Client: What is the target, and where does the binder sit?

Consultant: The target is uS8, a protein of the small ribosomal subunit. The binder, a nanobody, is modelled against a site made mostly of loops, bordered by strands and a helix. All structures and binding effects here come from computation, not measurement.

Client: Here is the target sequence: MSVNDPIADMLTRIRNGIMAGHAMVAMPSSKIKVEIARILKEEGYIEDYEVAEEAENSARKVLRLKLKYVGERRQRKPVITGLERVSKPGRRIYTPKSEIPWVLSGMGIAILSTPKGVMTGQQARKLGVGGEILCKVW

And the starting nanobody: QWQLVESGGGLVQAGGSLRLSCTASGFTFSLYAMGWYRQTAGNEREWVAFIASGGRTDYADSVKGRFTISRDNAKNTVYLQMNSLKPEDTAVYYCATDNPRYPYGLSWGQGTPVTVSS

Predicted complex (target, then binder):
């Protein structure tokens, strides 16, 4: 049985936005989604992100990602070319530091949840920590 | 089937140099990143060096400036040139690559031992 998977939903919204050529995508905010967005910005996959209240005095917040494209005008292409959900509710995928994968032969990234925080696979490798593989981006 | 075979290990004095080789077969070598890891007794393997299919390299802080990873796609071989060796570099060295049959892990060779005497 598939339980609610907020990370899979996030990746699907990004993928759909890219396929449609949208400038931005929006989703309900959460700590883990904000951490993933931070990494995507730091690694150059998205232009920016922001968290805002859904309405004045609302406890619910919206996460907006500004999608990033490169190239000239009519032929621009998205920087993100692929997204994969790895660990899922009901089937978590963990890796020791020695087995962290190299996404797309090192041209992409894995995003991990580790005891030292959410980070890229290369950051985790250099820190000598393993963790749960959340997703891959390329 | 995918195979990685390391060679070139041995005994060397501190300050010396050694060149490790890893020959790959059973896959299209030029499409995959390669790396080196090392393991001392009682410890997990630790990452040493990485080389992308396109040639971009990266190194663990403990070996930067002393070790150089390179590849020869025509020979299906990745190299680790180890200079200015220290006793703490003593380990079994393993070659590694991404294996699409292991969606969340790496493929390994059997290792080549390196001993650096003081």
């Amino acid at each position: 049985m598939s339980v609610n998977d907020p990370i899979a939903d996030m990746l699907t919204r990004i993928r759909n936005g890219i396929m449609a050529g949208h400038a931005m995508v929006a989703m309900p905010s959460s700590k883990i989604k904000v951490e993933i967005a931070r990494i995507l910005k730091e690694e150059g996959y998205i232009e920016d992100y922001e968290v805002a209240e859904e309405a004045e005095n609302s406890a619910r917040k919206v996460l907006r990602l500004k999608l990033k494209y490169v190239g000239e005008r009519r032929q621009r292409k998205p920087v993100i070319t692929g997204l994969e959900r790895v660990s899922k509710p009901g089937r978590r995928i963990y890796t020791p530091k020695s087995e962290i994968p190299w996404v797309l032969s090192g041209m992409g990234i894995a995003i991990l949840s580790t005891p030292k925080g959410v980070m890229t696979g290369q950051q985790a490798r250099k820190l000598g920590v393993g963790g749960e593989i959340l997703c891959k981006v390329w | 089937q995918w195979q990685l075979v390391e060679s070139g290990g041995g005994l060397v004095q501190a300050g010396g140099s050694l060149r490790l080789s890893c020959t790959a077969s059973g896959f299209t070598f030029s499409l995959y990143a390669m790396g080196w890891y090392r393991q001392t007794a009682g410890n997990e393997r630790e990452w040493v060096a990485f080389i992308a299919s396109g040639g971009r390299t990266d190194y663990a802080d403990s070996v930067k400036g002393r070790f150089t990873i390179s590849r020869d796609n025509a020979k299906n071989t990745v190299y680790l040139q180890m200079n200015s060796l220290k006793p703490e570099d003593t380990a079994v060295y393993y070659c590694a690559t991404d294996n699409p049959r292991y969606p969340y892990g790496l493929s390994w060779g059997q290792g080549t031992p390196v001993t650096v005497s003081s």

Numbering runs sequentially along each chain, with no antibody scheme. Call the best design so far the template. For binding, is D58L an improvement or a regression?

Consultant: A large predicted regression. In CDR2, D58 hydrogen-bonds to target Q122 and forms a salt bridge with K126. Leucine can do neither, which may explain why this candidate has no reliable placement.

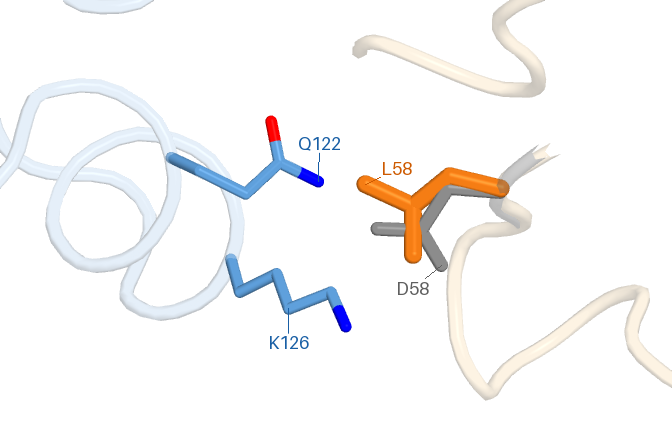
D58L overlaid on the template's pose near target Q122 and K126, with the old side chain gray, the new orange and target residues blue. In every panel, a dashed line is a polar contact in that particular model; the text goes by what most predictions agree on, which may be fewer bonds.

Client: What is your best estimate: does D98V strengthen, weaken or preserve binding?

Consultant: Weakens it greatly, by this estimate. D98 in CDR3 rests against target W102, and with valine no convincing complex emerges. A branched, nonpolar side chain apparently suits this spot poorly, despite the aromatic neighbour.

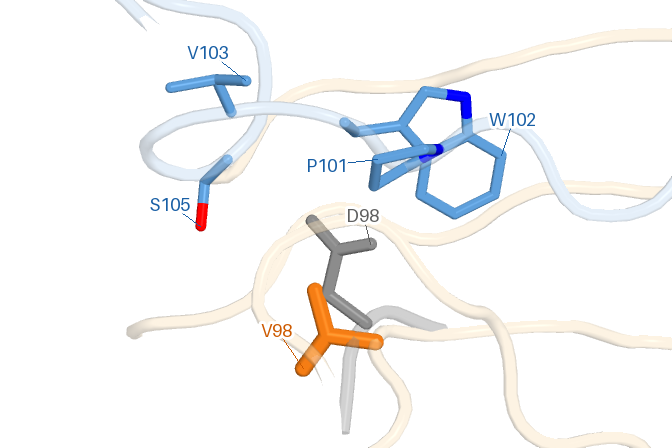
D98V overlaid on the template's pose near target P101, W102, V103 and S105.

Client: Could G54N with Y102N boost binding?

Consultant: Yes, it likely does, and this candidate becomes the template. In CDR2, N54 lies against target M107, where glycine has no lasting contact. Binder position 102, in CDR3, has no steady partner either way. Binder S53 and L106 also gain backbone hydrogen bonds, to target S105 and E99 respectively. The contacts point toward N54, but the replacements arrive together.

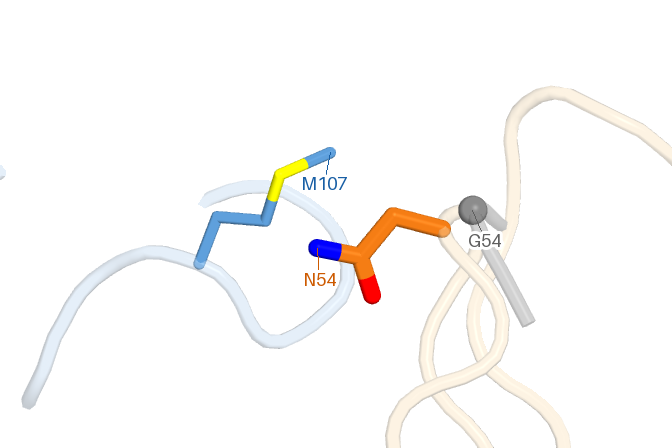
G54N beside target M107.

Client: Is G105T an improvement or a regression over that template?

Consultant: A predicted improvement, and it is carried forward. The CDR3 glycine only grazes target E99, whereas threonine settles against it. The added surface may help, as may a less flexible loop.

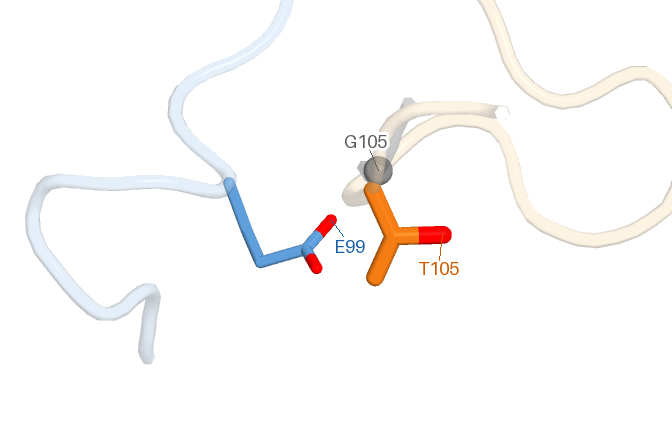
G105T beside target E99.

Client: Would you expect L31K to strengthen, weaken or preserve binding?

Consultant: Preserve it, by this estimate, so the template keeps leucine. This CDR1 position hydrogen-bonds to target S105 through its backbone with either residue, which probably makes the side chain less important.

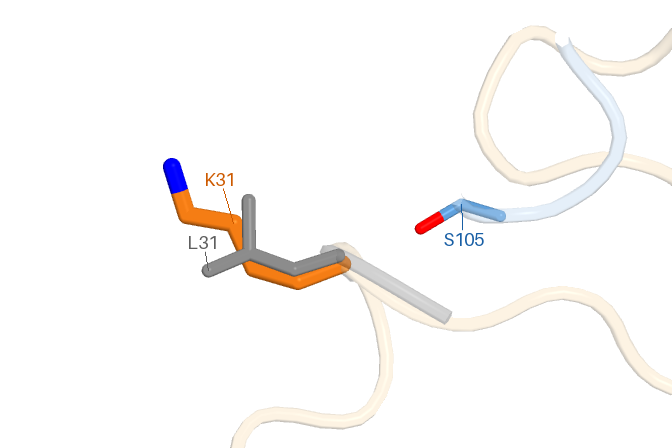
L31K beside target S105.

Client: Could Y104K raise affinity?

Consultant: No, it likely lowers it. In CDR3, Y104 covers the hydrophobic target residues V86, I93 and I133, while lysine merely brushes P101. Binder D98 gains hydrogen bonds to target S105, but binder S53 loses its own, and binder Y37 and T105 lose their packing. Charged, flexible lysine seems a poor substitute for a ring on that patch.

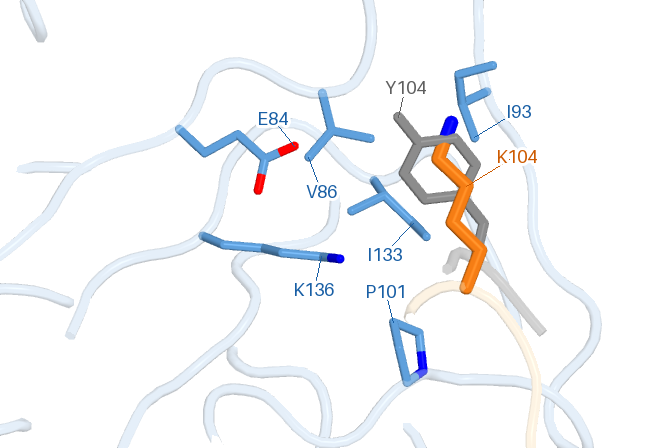
Y104K with target V86, I93, P101 and I133.

Client: Is L31F with N54G a step forward or back for binding?

Consultant: A step back, as modelled. F31 keeps the backbone bond to target S105, but G54 gives up target M107. Binder A52 also loses its contact with target G106, and binder S53 its bond to S105. That fits a useful role for N54, though phenylalanine may share the blame.

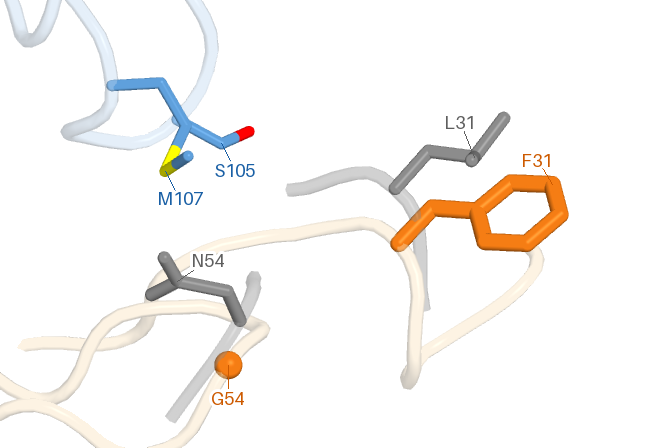
L31F and N54G with target S105 and M107.

Client: What is your estimate for D98Y: stronger, weaker or unchanged?

Consultant: Much weaker, by prediction. In this template D98 only skims target W102, and tyrosine leaves the nanobody without a dependable pose. The ring may be too large for the space.

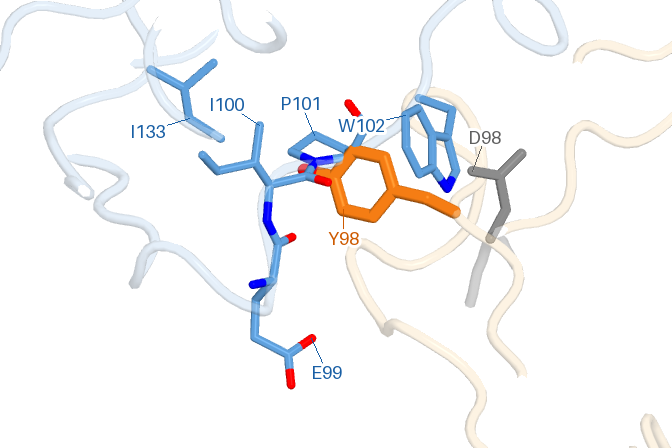
D98Y overlaid on the template's pose near target E99, I100, P101 and W102.

Client: Could D98N boost binding?

Consultant: Yes, it likely does, and N98 joins the template. Where aspartate scarcely meets target W102, asparagine fits against P101 and W102 and hydrogen-bonds to the W102 backbone, although binder T105 loses its packing against target E99. Asparagine is about the same size but neutral, and it can donate a hydrogen bond. That plausibly explains why it succeeds where valine and tyrosine fail.

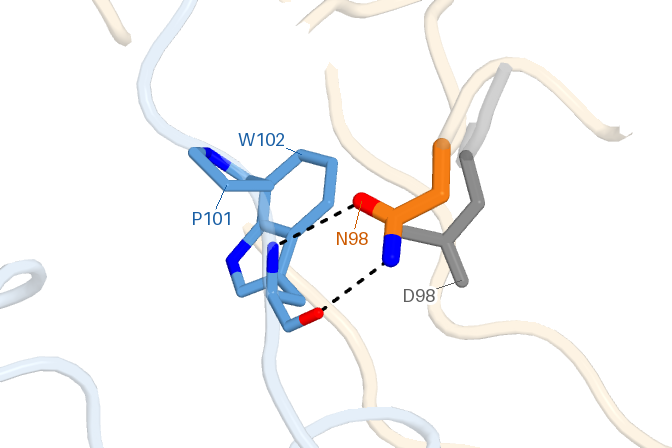
D98N beside target P101 and W102.

Client: In binding terms, is L106V an improvement or a regression?

Consultant: A large predicted regression. L106 in CDR3 touches target E99 and W102, and its backbone hydrogen-bonds to E99. Valine retains only the E99 packing. Being shorter and branched nearer the backbone, it may both fall short of W102 and shift the main chain.

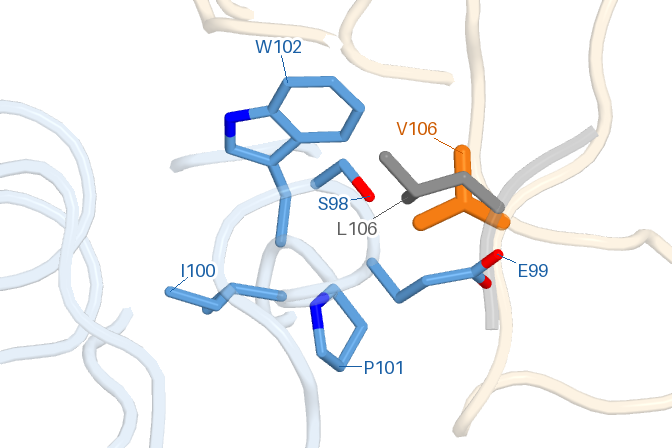
L106V with target residues S98 through W102.

Client: Does reverting with N102Y strengthen, weaken or preserve binding?

Consultant: Preserves it, by this estimate, and N102 stays. Neither residue holds a lasting target contact. This suggests that G54N supplies the gain in the earlier pair, though the template has changed since.

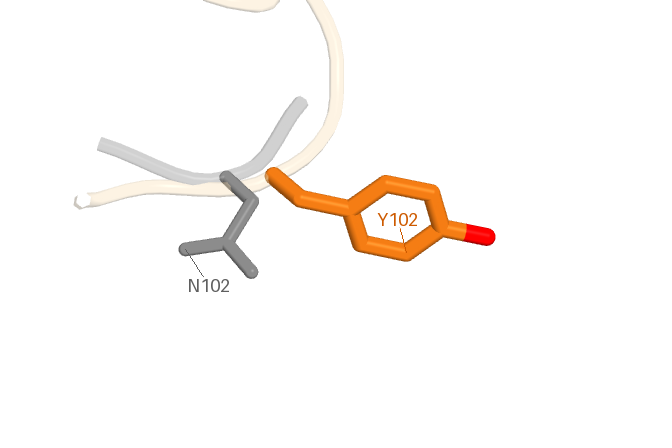
N102Y, with no target residue close enough to draw.

Client: Could G35L with P103F improve affinity?

Consultant: No, it likely reduces it sharply. G35 in CDR1 lightly touches target W102, and P103 in CDR3 grazes target P101 and K136. With both enlarged, the candidate cannot be placed with confidence. Crowding or an altered loop shape could be responsible, and neither replacement can be singled out.

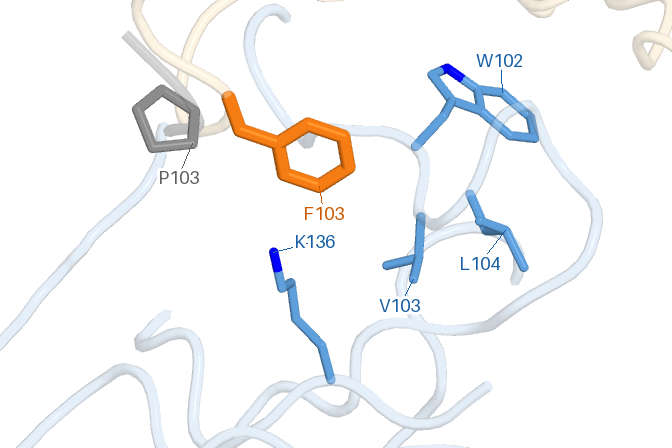
P103F with target W102, V103, L104 and K136.

Client: Is Y104F an improvement or a regression?

Consultant: Neither; it is predicted to perform on par, so tyrosine remains. Both rings lie against target V86 and I93, which suggests that the ring matters and the hydroxyl adds little.

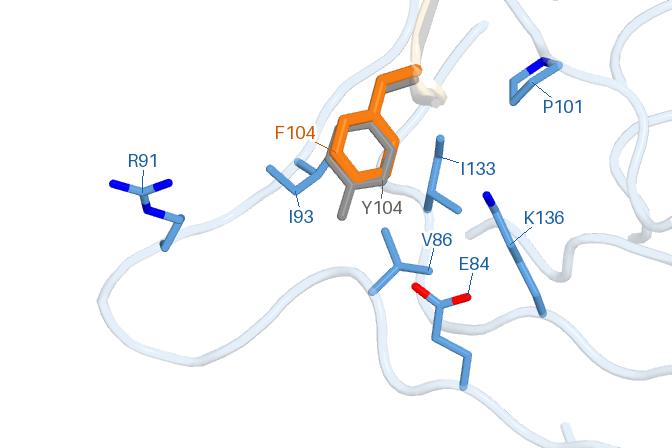
Y104F with target residues including V86 and I93.

Client: How do you estimate S53H with N98R affects binding?

Consultant: It weakens it greatly, by this estimate, and the nanobody adopts a different pose. In CDR2, position 53 trades its backbone bond with target S105 for contacts with E43, G44 and Y45. Binder position 98 leaves target P101 and W102, hydrogen-bonding to T81 and touching M107 and W138. Arginine may be too long for the original site, but histidine could contribute too.

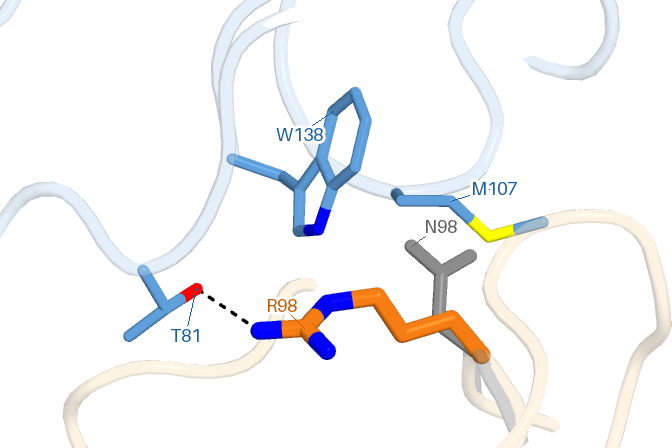
N98R near target T81, M107 and W138, with the old binder overlaid on the new pose.

Client: Could A96Y boost binding?

Consultant: No, it likely reduces it severely. A96, at the base of CDR3, just reaches target W102, and the tyrosine candidate has no trustworthy pose. So slight a contact explains little; perhaps the ring disrupts the nanobody's own packing.

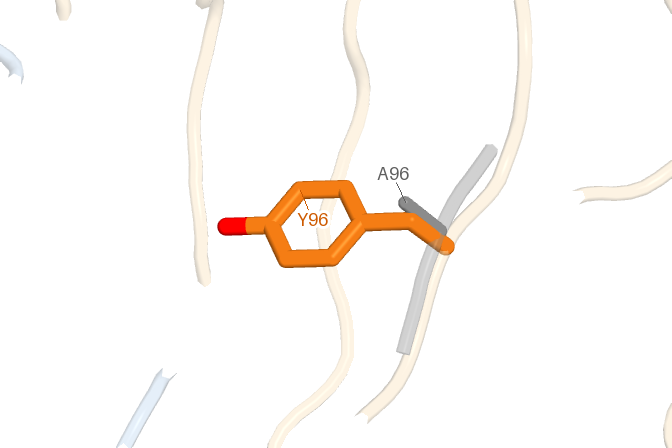
A96Y, with no target residue near enough to show.

Client: Is Y104F with T105R better or worse than the template?

Consultant: Neither; predicted binding is about level, and the template stands. F104 keeps the contacts with target V86 and I93. R105 lies against target E99, which threonine now hardly touches, but the opposite charges yield no modelled salt bridge or evident gain.

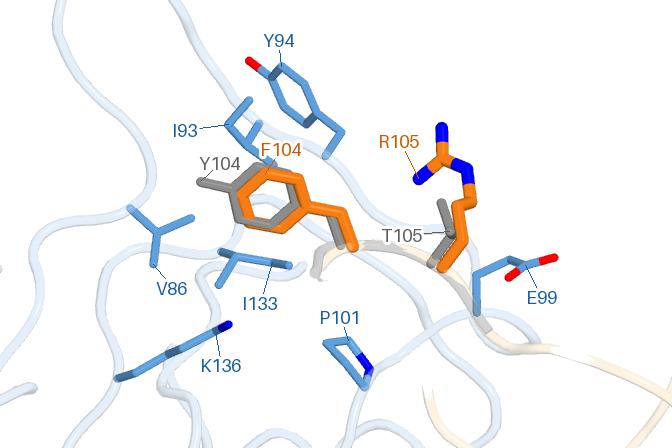
Y104F and T105R with target residues including V86, I93 and E99.

Client: On the current template, would Y104K strengthen, weaken or preserve binding?

Consultant: Weaken it greatly, by this estimate. The ring covering target V86 and I93 is gone, and this time no reliable complex emerges. Since phenylalanine is tolerated, the likely problem is exchanging a broad nonpolar surface for a charge.

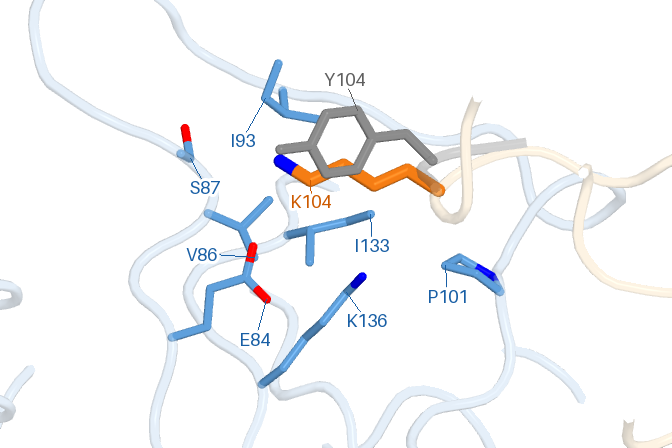
Y104K overlaid on the template's pose near target V86, I93 and I133.

Client: Could D58Y with Y104R increase affinity?

Consultant: No, it likely falls steeply, and the placement becomes uncertain. The candidate gives up both the aspartate's bonds to target Q122 and K126 and the ring's contacts with V86 and I93. Either loss could hurt, and their shares cannot be separated.

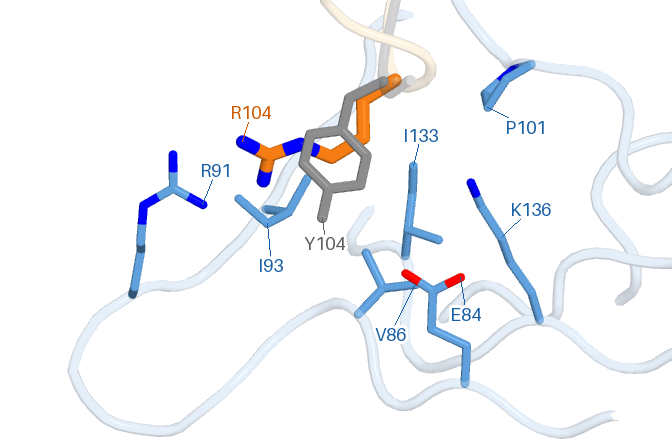
Y104R overlaid on the template's pose near target V86, R91 and I93.

Client: Which design is best overall?

Consultant: The one carrying G54N, D98N, Y102N and G105T. It is predicted to bind far better than the start, with a confidently modelled interface.

Its sequence is: QWQLVESGGGLVQAGGSLRLSCTASGFTFSLYAMGWYRQTAGNEREWVAFIASNGRTDYADSVKGRFTISRDNAKNTVYLQMNSLKPEDTAVYYCATNNPRNPYTLSWGQGTPVTVSS

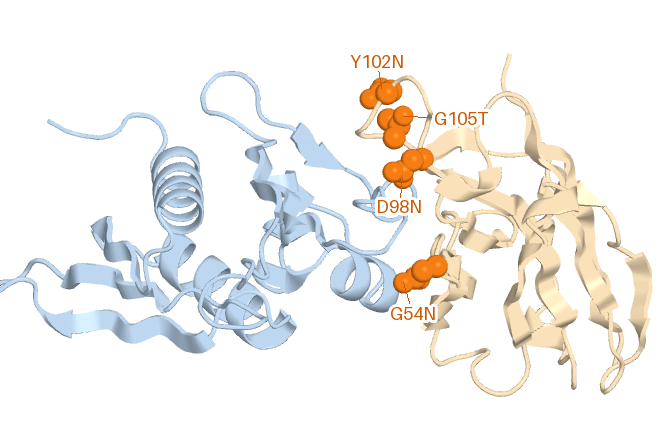
The whole final complex, with the target pale blue, the binder pale orange and side chains that differ from the start as orange spheres.

Client: What does this target want from a binder?

Consultant: The predictions favor a close fit around target W102, supplied by binder A33, F50, N98 and L106. Binder position 98 does best with a compact, neutral amide, and 106 with leucine's reach. Further along that target loop, they favor backbone hydrogen bonds from binder L31 and S53 to S105, and probably asparagine at 54 against target M107. Threonine is preferred to glycine at binder position 105.

On the flanks, they favor an aromatic ring at binder position 104, tyrosine or phenylalanine, over target V86 and I93, and aspartate at binder position 58 facing target Q122 and K126, on the helix where framework W47 also rests. Binder positions 31 and 102 appear more forgiving.

They argue against a positive charge at binder position 104, losing the aspartate at 58, shortening 106, and valine or bulky residues at 98. Small residues near target W102, such as binder A96 and possibly G35, also seem best left small: a light contact need not mean there is room to fill.